How can a small protein grip a surface crowded with charged side chains that are already comfortable in water? This site, on a bacterial RNA-guided endonuclease of the TnpB family, poses that problem. Its helices and loops are rich in lysine, with aromatic and aliphatic residues scattered among the charges.

The target sequence, which may be a single domain of the protein, is: MEKAYKFRMYPNKKQQELINKTFGCCRFVYNKYLAKRIDVYKNDKETFTYKQCSSDLTNLKKELKWLKEPDKFSLQNALKDLDNAYKKFFKEKAGFPKFKSKKINRFSYKTNFTNGNIMYCGQHIKLPKLGMVKIRDKQVPKGRILNATI

The starting design, a 63-residue minibinder with three helices, is: QEKKYKYFTPEEYDEIIEEANKAQDNKEDAKYYALIKDFRKRFSVSGYSKEEAEEFYAALVNN

A model of the two together, with the target as the first chain:
Amino acid sequence: MEKAYKFRMYPNKKQQELINKTFGCCRFVYNKYLAKRIDVYKNDKETFTYKQCSSDLTNLKKELKWLKEPDKFSLQNALKDLDNAYKKFFKEKAGFPKFKSKKINRFSYKTNFTNGNIMYCGQHIKLPKLGMVKIRDKQVPKGRILNATI
Amino acid sequence: QEKKYKYFTPEEYDEIIEEANKAQDNKEDAKYYALIKDFRKRFSVSGYSKEEAEEFYAALVNN
């Protein structure tokens, strides 16, 4: 059984800067590949898949070095969010995916646990690329950490 | 033409995103696809300098 825990975070200035960069990069990746998937289907009647998006992102990072600054799982999860939006459109009565604007109230990113990269440390939580982030909450998480949304 | 191959300013990026979503909501298909093609051309990095890419990144991060 899985349980979600919410913590109020108090990042320092450098941590907040990287969080903001990660928000911007995730939005950029989502919008770029949404546009790609729309255009490819319009022109060629083919689906530009999640796997193709992921491979293209690897190449894009070689061209746009600043895309290497955020947590790599955050960018991959942005692509998974896009793929899930398409699945909801095809399999549920959800609307066609929209571009993410700065005006939407959903600035967050998701990262994944691997090799101790996410750790609850009492008054801090360790997060990929961010390091030890000060938190405040009275509840102590139990069990294994699977992922985190920031 | 030449302007279409440069990175967005902060206003241009957000503006084209909002216009595309509005065109989709209003079922203005021709406008929607034209905006998407313009958006994609601006993401071509082969014609952009390192300085232009860094300027876009700074703008993308700001409000």

All structures and binding effects here are computed predictions, not laboratory measurements. Each mutant carries one replacement in the binder and is compared with the reference, the best design up to that point.

Q: Binder Y32, in helix 2, rests against target I38. What does Y to V at position 32 do?

A: It is predicted to weaken binding and is set aside. V32 has no lasting contact with the target, and among other shifts, binder R40 stops packing against target A35 and K36. Valine is probably too short to span the gap that the ring fills.

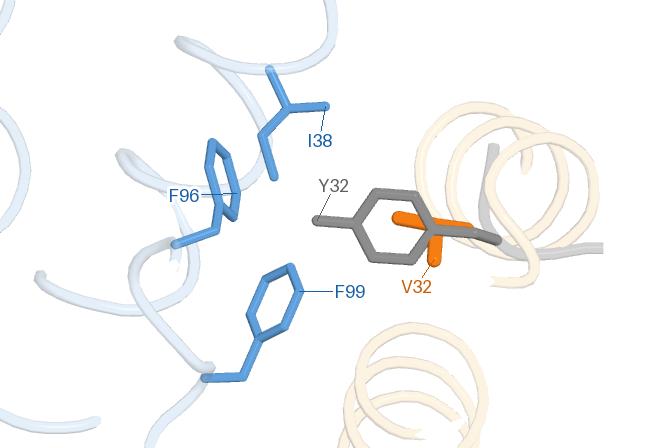
Y to V at position 32, with the old side chain in gray, the new one in orange, and target I38, F96 and F99 in blue. In every panel, a dashed line is a polar contact in that particular model; the text counts only contacts that most of the models share.

Q: Binder D25, in helix 1, forms a salt bridge with target K98. What follows from D to E at position 25?

A: Predicted binding is about the same, so the reference stands. E25 keeps the salt bridge, although binder N21 no longer leans on K98. The flexible lysine can apparently meet an acid of either length.

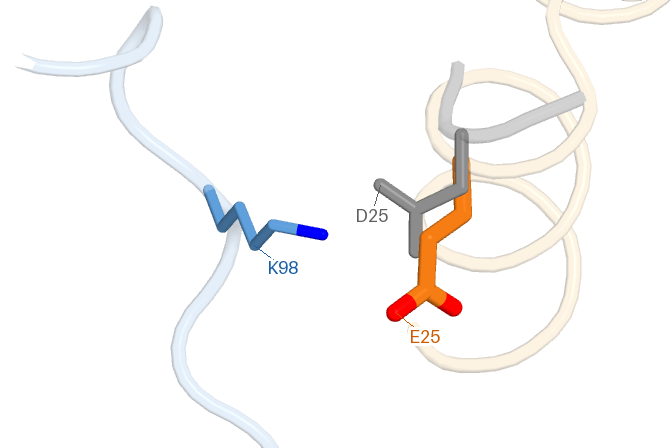
D to E at position 25, beside target K98.

Q: Binder F43, in the loop after helix 2, touches target F28 and K32. How does F to Y at position 43 fare?

A: The replacement is predicted to be harmless, but without a gain it is not kept. Y43 holds on to F28 and loses K32, while the backbone of binder L60 gains a hydrogen bond to target R27. The ring common to both residues probably does the useful work.

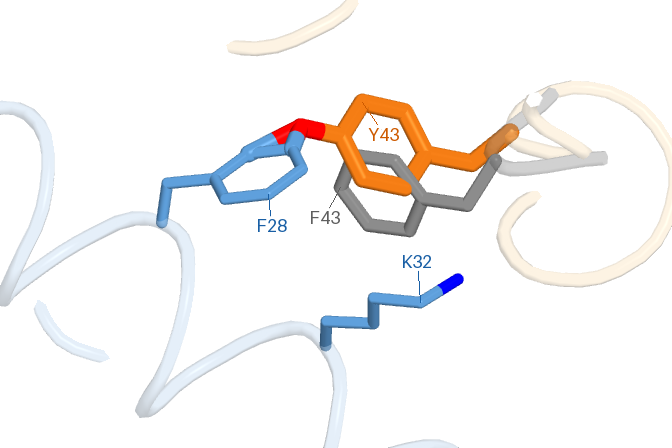
F to Y at position 43, with target F28 and K32.

Q: Binder A59, in helix 3, only grazes target K102. What comes of A to D at position 59?

A: The predicted effect is neutral, and alanine stays. D59 finds no steady partner, and helix 3 loses some packing against target N20, G24 and W66. Placing an acid in the neighborhood of a lysine does not guarantee a salt bridge.

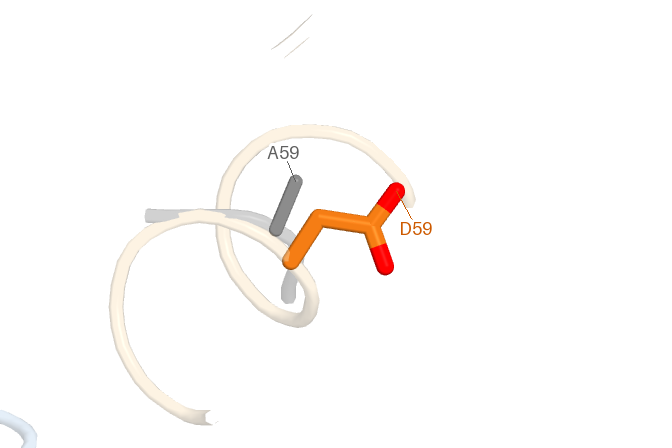
A to D at position 59, with no target residue near enough to be drawn.

Q: Binder I36, in helix 2, sits against target A35, I38 and F99. What happens with I to Y at position 36?

A: This is predicted to be very harmful, and the mutant is dropped. The binder can no longer be placed on the target with confidence, so there are no new contacts to read. A plausible cause is that the large ring cannot fit the space isoleucine occupies.

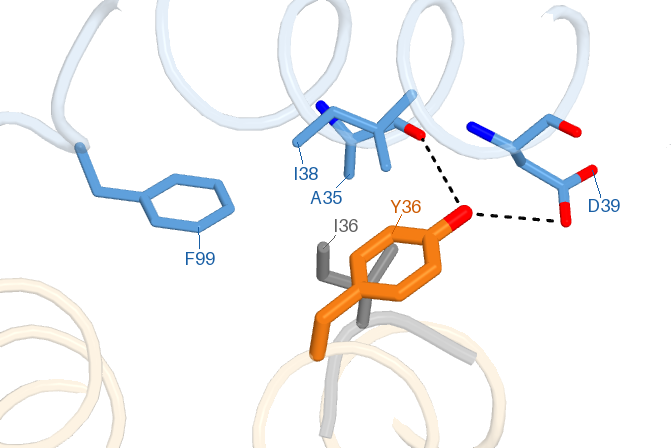
I to Y at position 36, with target A35, I38, D39 and F99.

Q: What about I to V at position 36, where the isoleucine meets target A35, I38 and F99?

A: Valine is predicted to be harmless, though it does not displace the reference. V36 touches the same target residues. Like isoleucine, it is nonpolar and branches at the beta carbon, next to the backbone, which suggests that this shape matters more than the extra carbon.

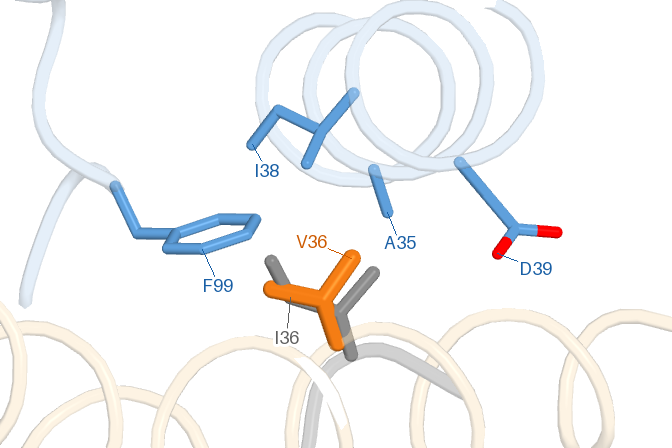
I to V at position 36, with target A35, I38, D39 and F99.

Q: Binder V61, in helix 3, lies against target N20 and K21. What is the effect of V to T at position 61?

A: It is predicted to strengthen binding, and this mutant becomes the reference. T61 keeps the same neighbors. Target R27 gains a hydrogen bond to the backbone of binder L60 and loses its salt bridge with binder D14. Threonine has nearly the shape of valine, and its hydroxyl may suit these polar surroundings better, although it shows no hydrogen bond to the target.

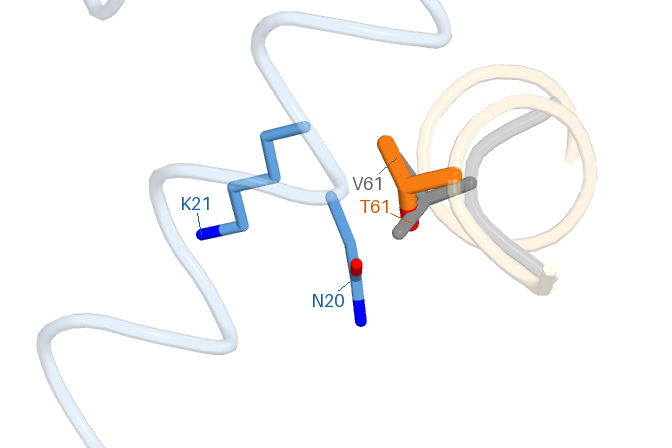
V to T at position 61, next to target N20 and K21.

Q: Binder Y48, in the loop before helix 3, has no sustained contact with the target. What does Y to R at position 48 do?

A: Little change in binding is predicted, and tyrosine is retained. R48 also stays clear of the target, which probably explains why the added charge matters so little.

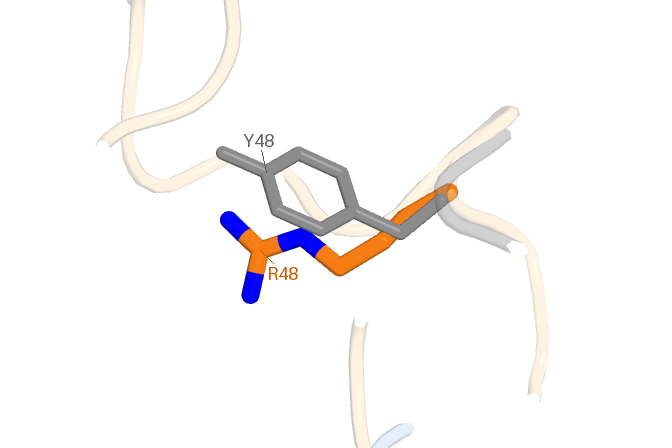
Y to R at position 48, with no target residue close enough to show.

Q: In the reference carrying T61, binder loop residue F43 touches only target F28. How does F to Y at position 43 fare here?

A: Again it is predicted to be harmless, and again it is not adopted. Y43 reaches both F28 and K32 this time. Since the K32 contact comes and goes without altering the outcome, it likely contributes little.

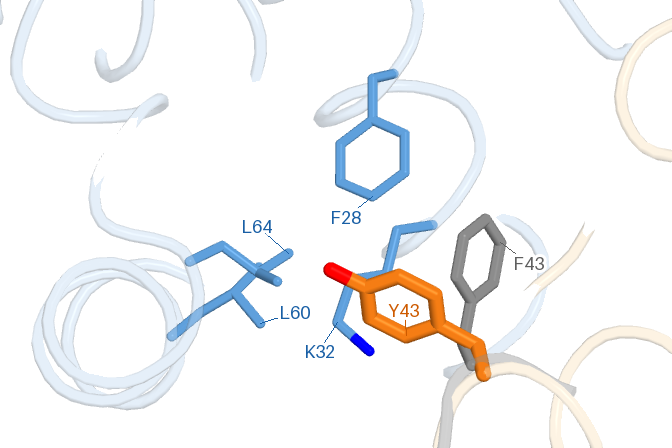
F to Y at position 43, with target F28, K32, L60 and L64.

Q: Binder Y33, in helix 2, lies across target I38 and K42. What follows from Y to Q at position 33?

A: Binding is predicted to weaken, so Y33 stays. Q33 still touches K42 but loses I38. A slim, polar amide seems a poor substitute for a ring in covering this hydrophobic side chain, echoing the loss of I38 contact at position 32.

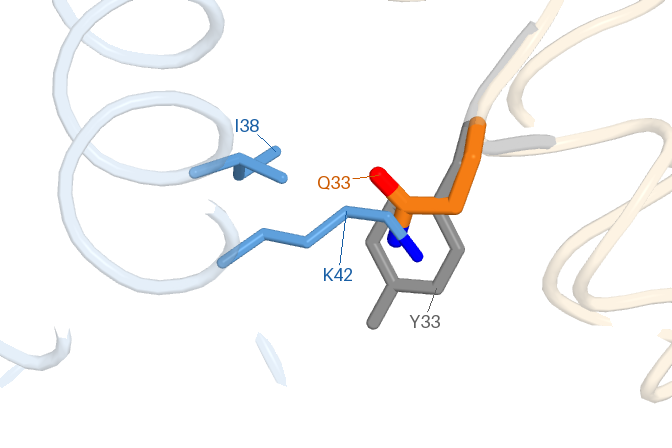
Y to Q at position 33, with target I38 and K42.

Q: Binder I36 contacts target A35, I38 and F99 from helix 2. What comes of I to L at position 36?

A: Leucine is predicted to be harmful and is rejected. L36 keeps I38 and F99 but loses A35. Nearby, binder Y32 parts from target I38, and binder R40 from target A35. Leucine has the same atoms as isoleucine but branches farther out, so its shape probably unsettles the way the helix sits.

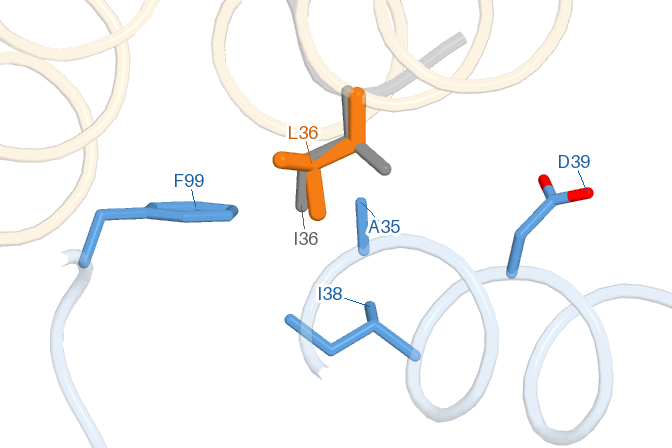
I to L at position 36, with target A35, I38, D39 and F99.

Q: Binder N62, in the tail after helix 3, has a backbone hydrogen bond with target K102. What happens with N to S at position 62?

A: The mutant is predicted to bind about as well as the reference, which is unchanged. S62 keeps the backbone bond and adds a hydrogen bond to K102. Such a bond may bring little because it replaces similar ones with water.

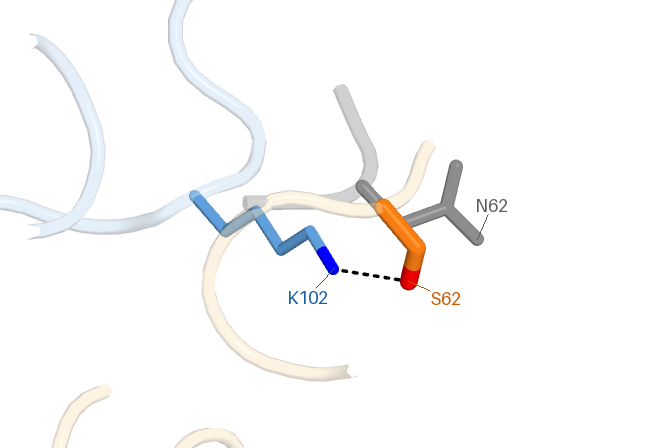
N to S at position 62, beside target K102.

Q: What is the effect of I to H at position 36, the helix 2 residue lodged against target A35, I38 and F99?

A: Histidine is predicted to weaken binding severely, and isoleucine remains. As with tyrosine, no reliable bound arrangement emerges. A flat, polar ring likely mismatches a spot that seems to prefer compact, beta-branched hydrocarbon.

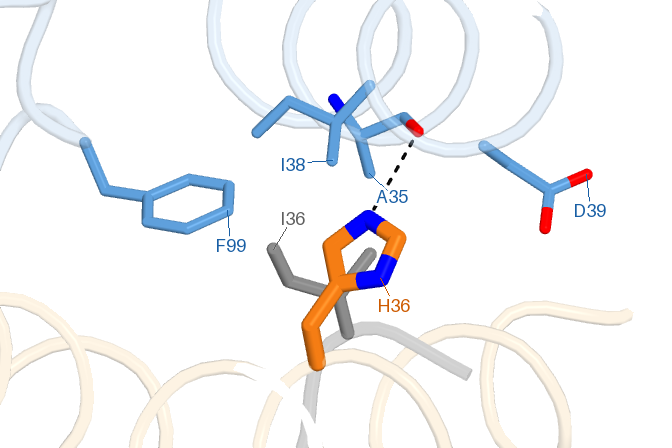
I to H at position 36, with target A35, I38, D39 and F99.

Q: Binder N62 is linked to target K102 by a backbone hydrogen bond. What does N to D at position 62 do?

A: It is predicted to make no real difference and is not carried forward. D62 preserves the backbone bond but forms no salt bridge with the lysine. With asparagine, serine and aspartate faring alike, the choice among small polar side chains appears unimportant here.

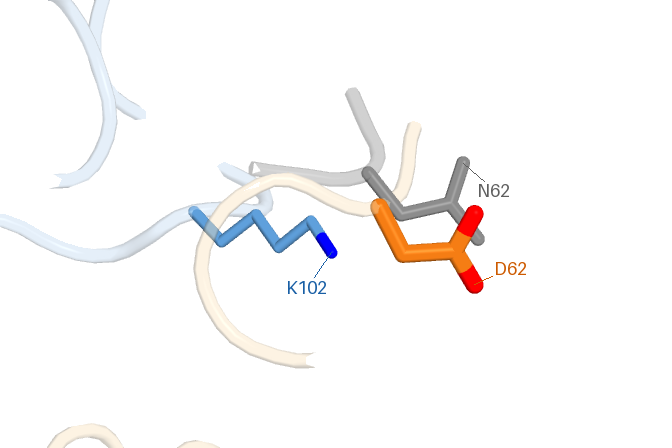
N to D at position 62, beside target K102.

Q: Binder A20, in helix 1, touches target F99. How does A to I at position 20 fare?

A: The replacement is predicted to be helpful, and I20 joins T61 in the reference. Its partner is still F99. The larger hydrophobic side chain probably covers more of that aromatic ring and shields it from water.

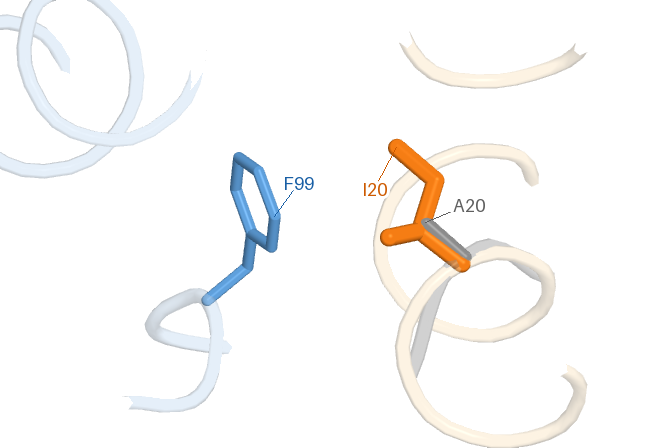
A to I at position 20, with target F99.

Q: Binder A53, in helix 3, makes a backbone hydrogen bond to target W66. What follows from A to Q at position 53?

A: Glutamine is predicted to strengthen binding, so the reference now carries I20, Q53 and T61. Q53 hydrogen bonds to W66, and binder S46 gains a hydrogen bond to target E63. The longer polar side chain may offer the tryptophan a better-placed partner and help the adjoining binder loop settle.

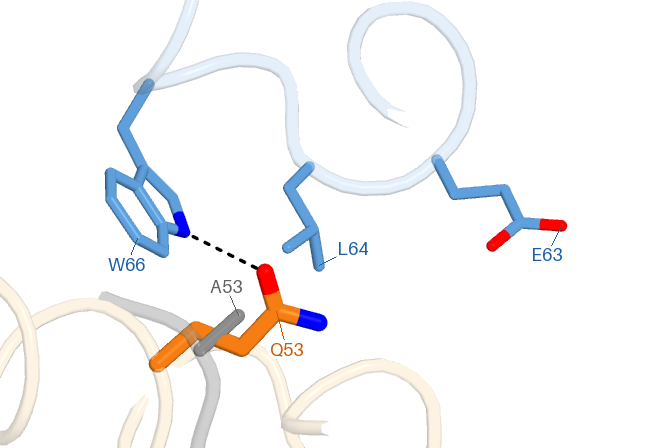
A to Q at position 53, with target E63, L64 and W66.

Q: Binder L60, in helix 3, nestles against target G24, F28 and W66, and its backbone hydrogen bonds to target R27. What comes of L to R at position 60?

A: It is predicted to be very harmful, and the reference keeps leucine. R60 gives up those contacts and brings its positive charge close to R27. The salt bridge from binder D14 to R27, present again in the reference, breaks. Binder V45 leaves target F28, and binder Q53 trades its bond to W66 for contact with target L64. Lost hydrophobic packing and charge repulsion probably both contribute.

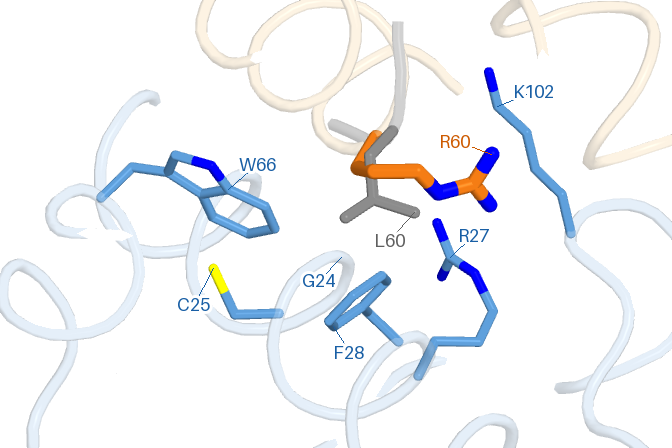
L to R at binder position 60, with target G24, C25, R27, F28, W66 and K102.

The best design overall combines A to I at position 20, A to Q at position 53 and V to T at position 61. It is predicted to bind far better than the starting design, and its interface is modelled with confidence.

Its sequence is: QEKKYKYFTPEEYDEIIEEINKAQDNKEDAKYYALIKDFRKRFSVSGYSKEEQEEFYAALTNN

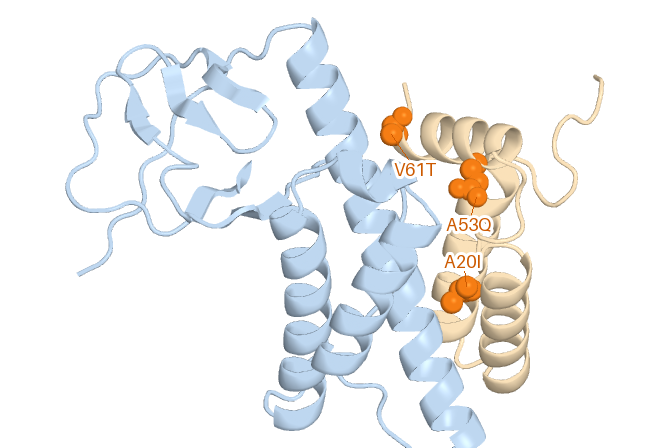
The whole final complex, with the target in pale blue, the binder in pale orange, and side chains that differ from the start as orange spheres.

For this target, the predictions favor a binder that closely covers the hydrophobic patches between the charges. Binder position 36 does best with a beta-branched, nonpolar residue, isoleucine or valine, against target A35, I38 and F99. Tyrosines at binder positions 32 and 33 cover target I38, isoleucine is preferred to alanine at position 20 against target F99, and leucine at position 60 fits against target G24, F28 and W66. Binder I17, F39, F56 and Y57 add packing in the model, though no mutant tests them.

Among polar residues, the predictions favor glutamine at binder position 53, bonded to target W66, and threonine at position 61, beside target N20 and K21. Modelled salt bridges join binder D14, D25 and R40 to target R27, K98 and D39, respectively, and either acid serves at position 25. Binder positions 43, 48, 59 and 62 tolerate the replacements tried without gaining from them.

The changes to avoid, according to the predictions, are a ring or leucine at position 36, smaller residues that let go of target I38 at positions 32 and 33, and a positive charge at position 60 beside target R27. Despite the site's many lysines, the added acids bring no predicted benefit, so the fit of each side chain appears to be a better guide than overall charge.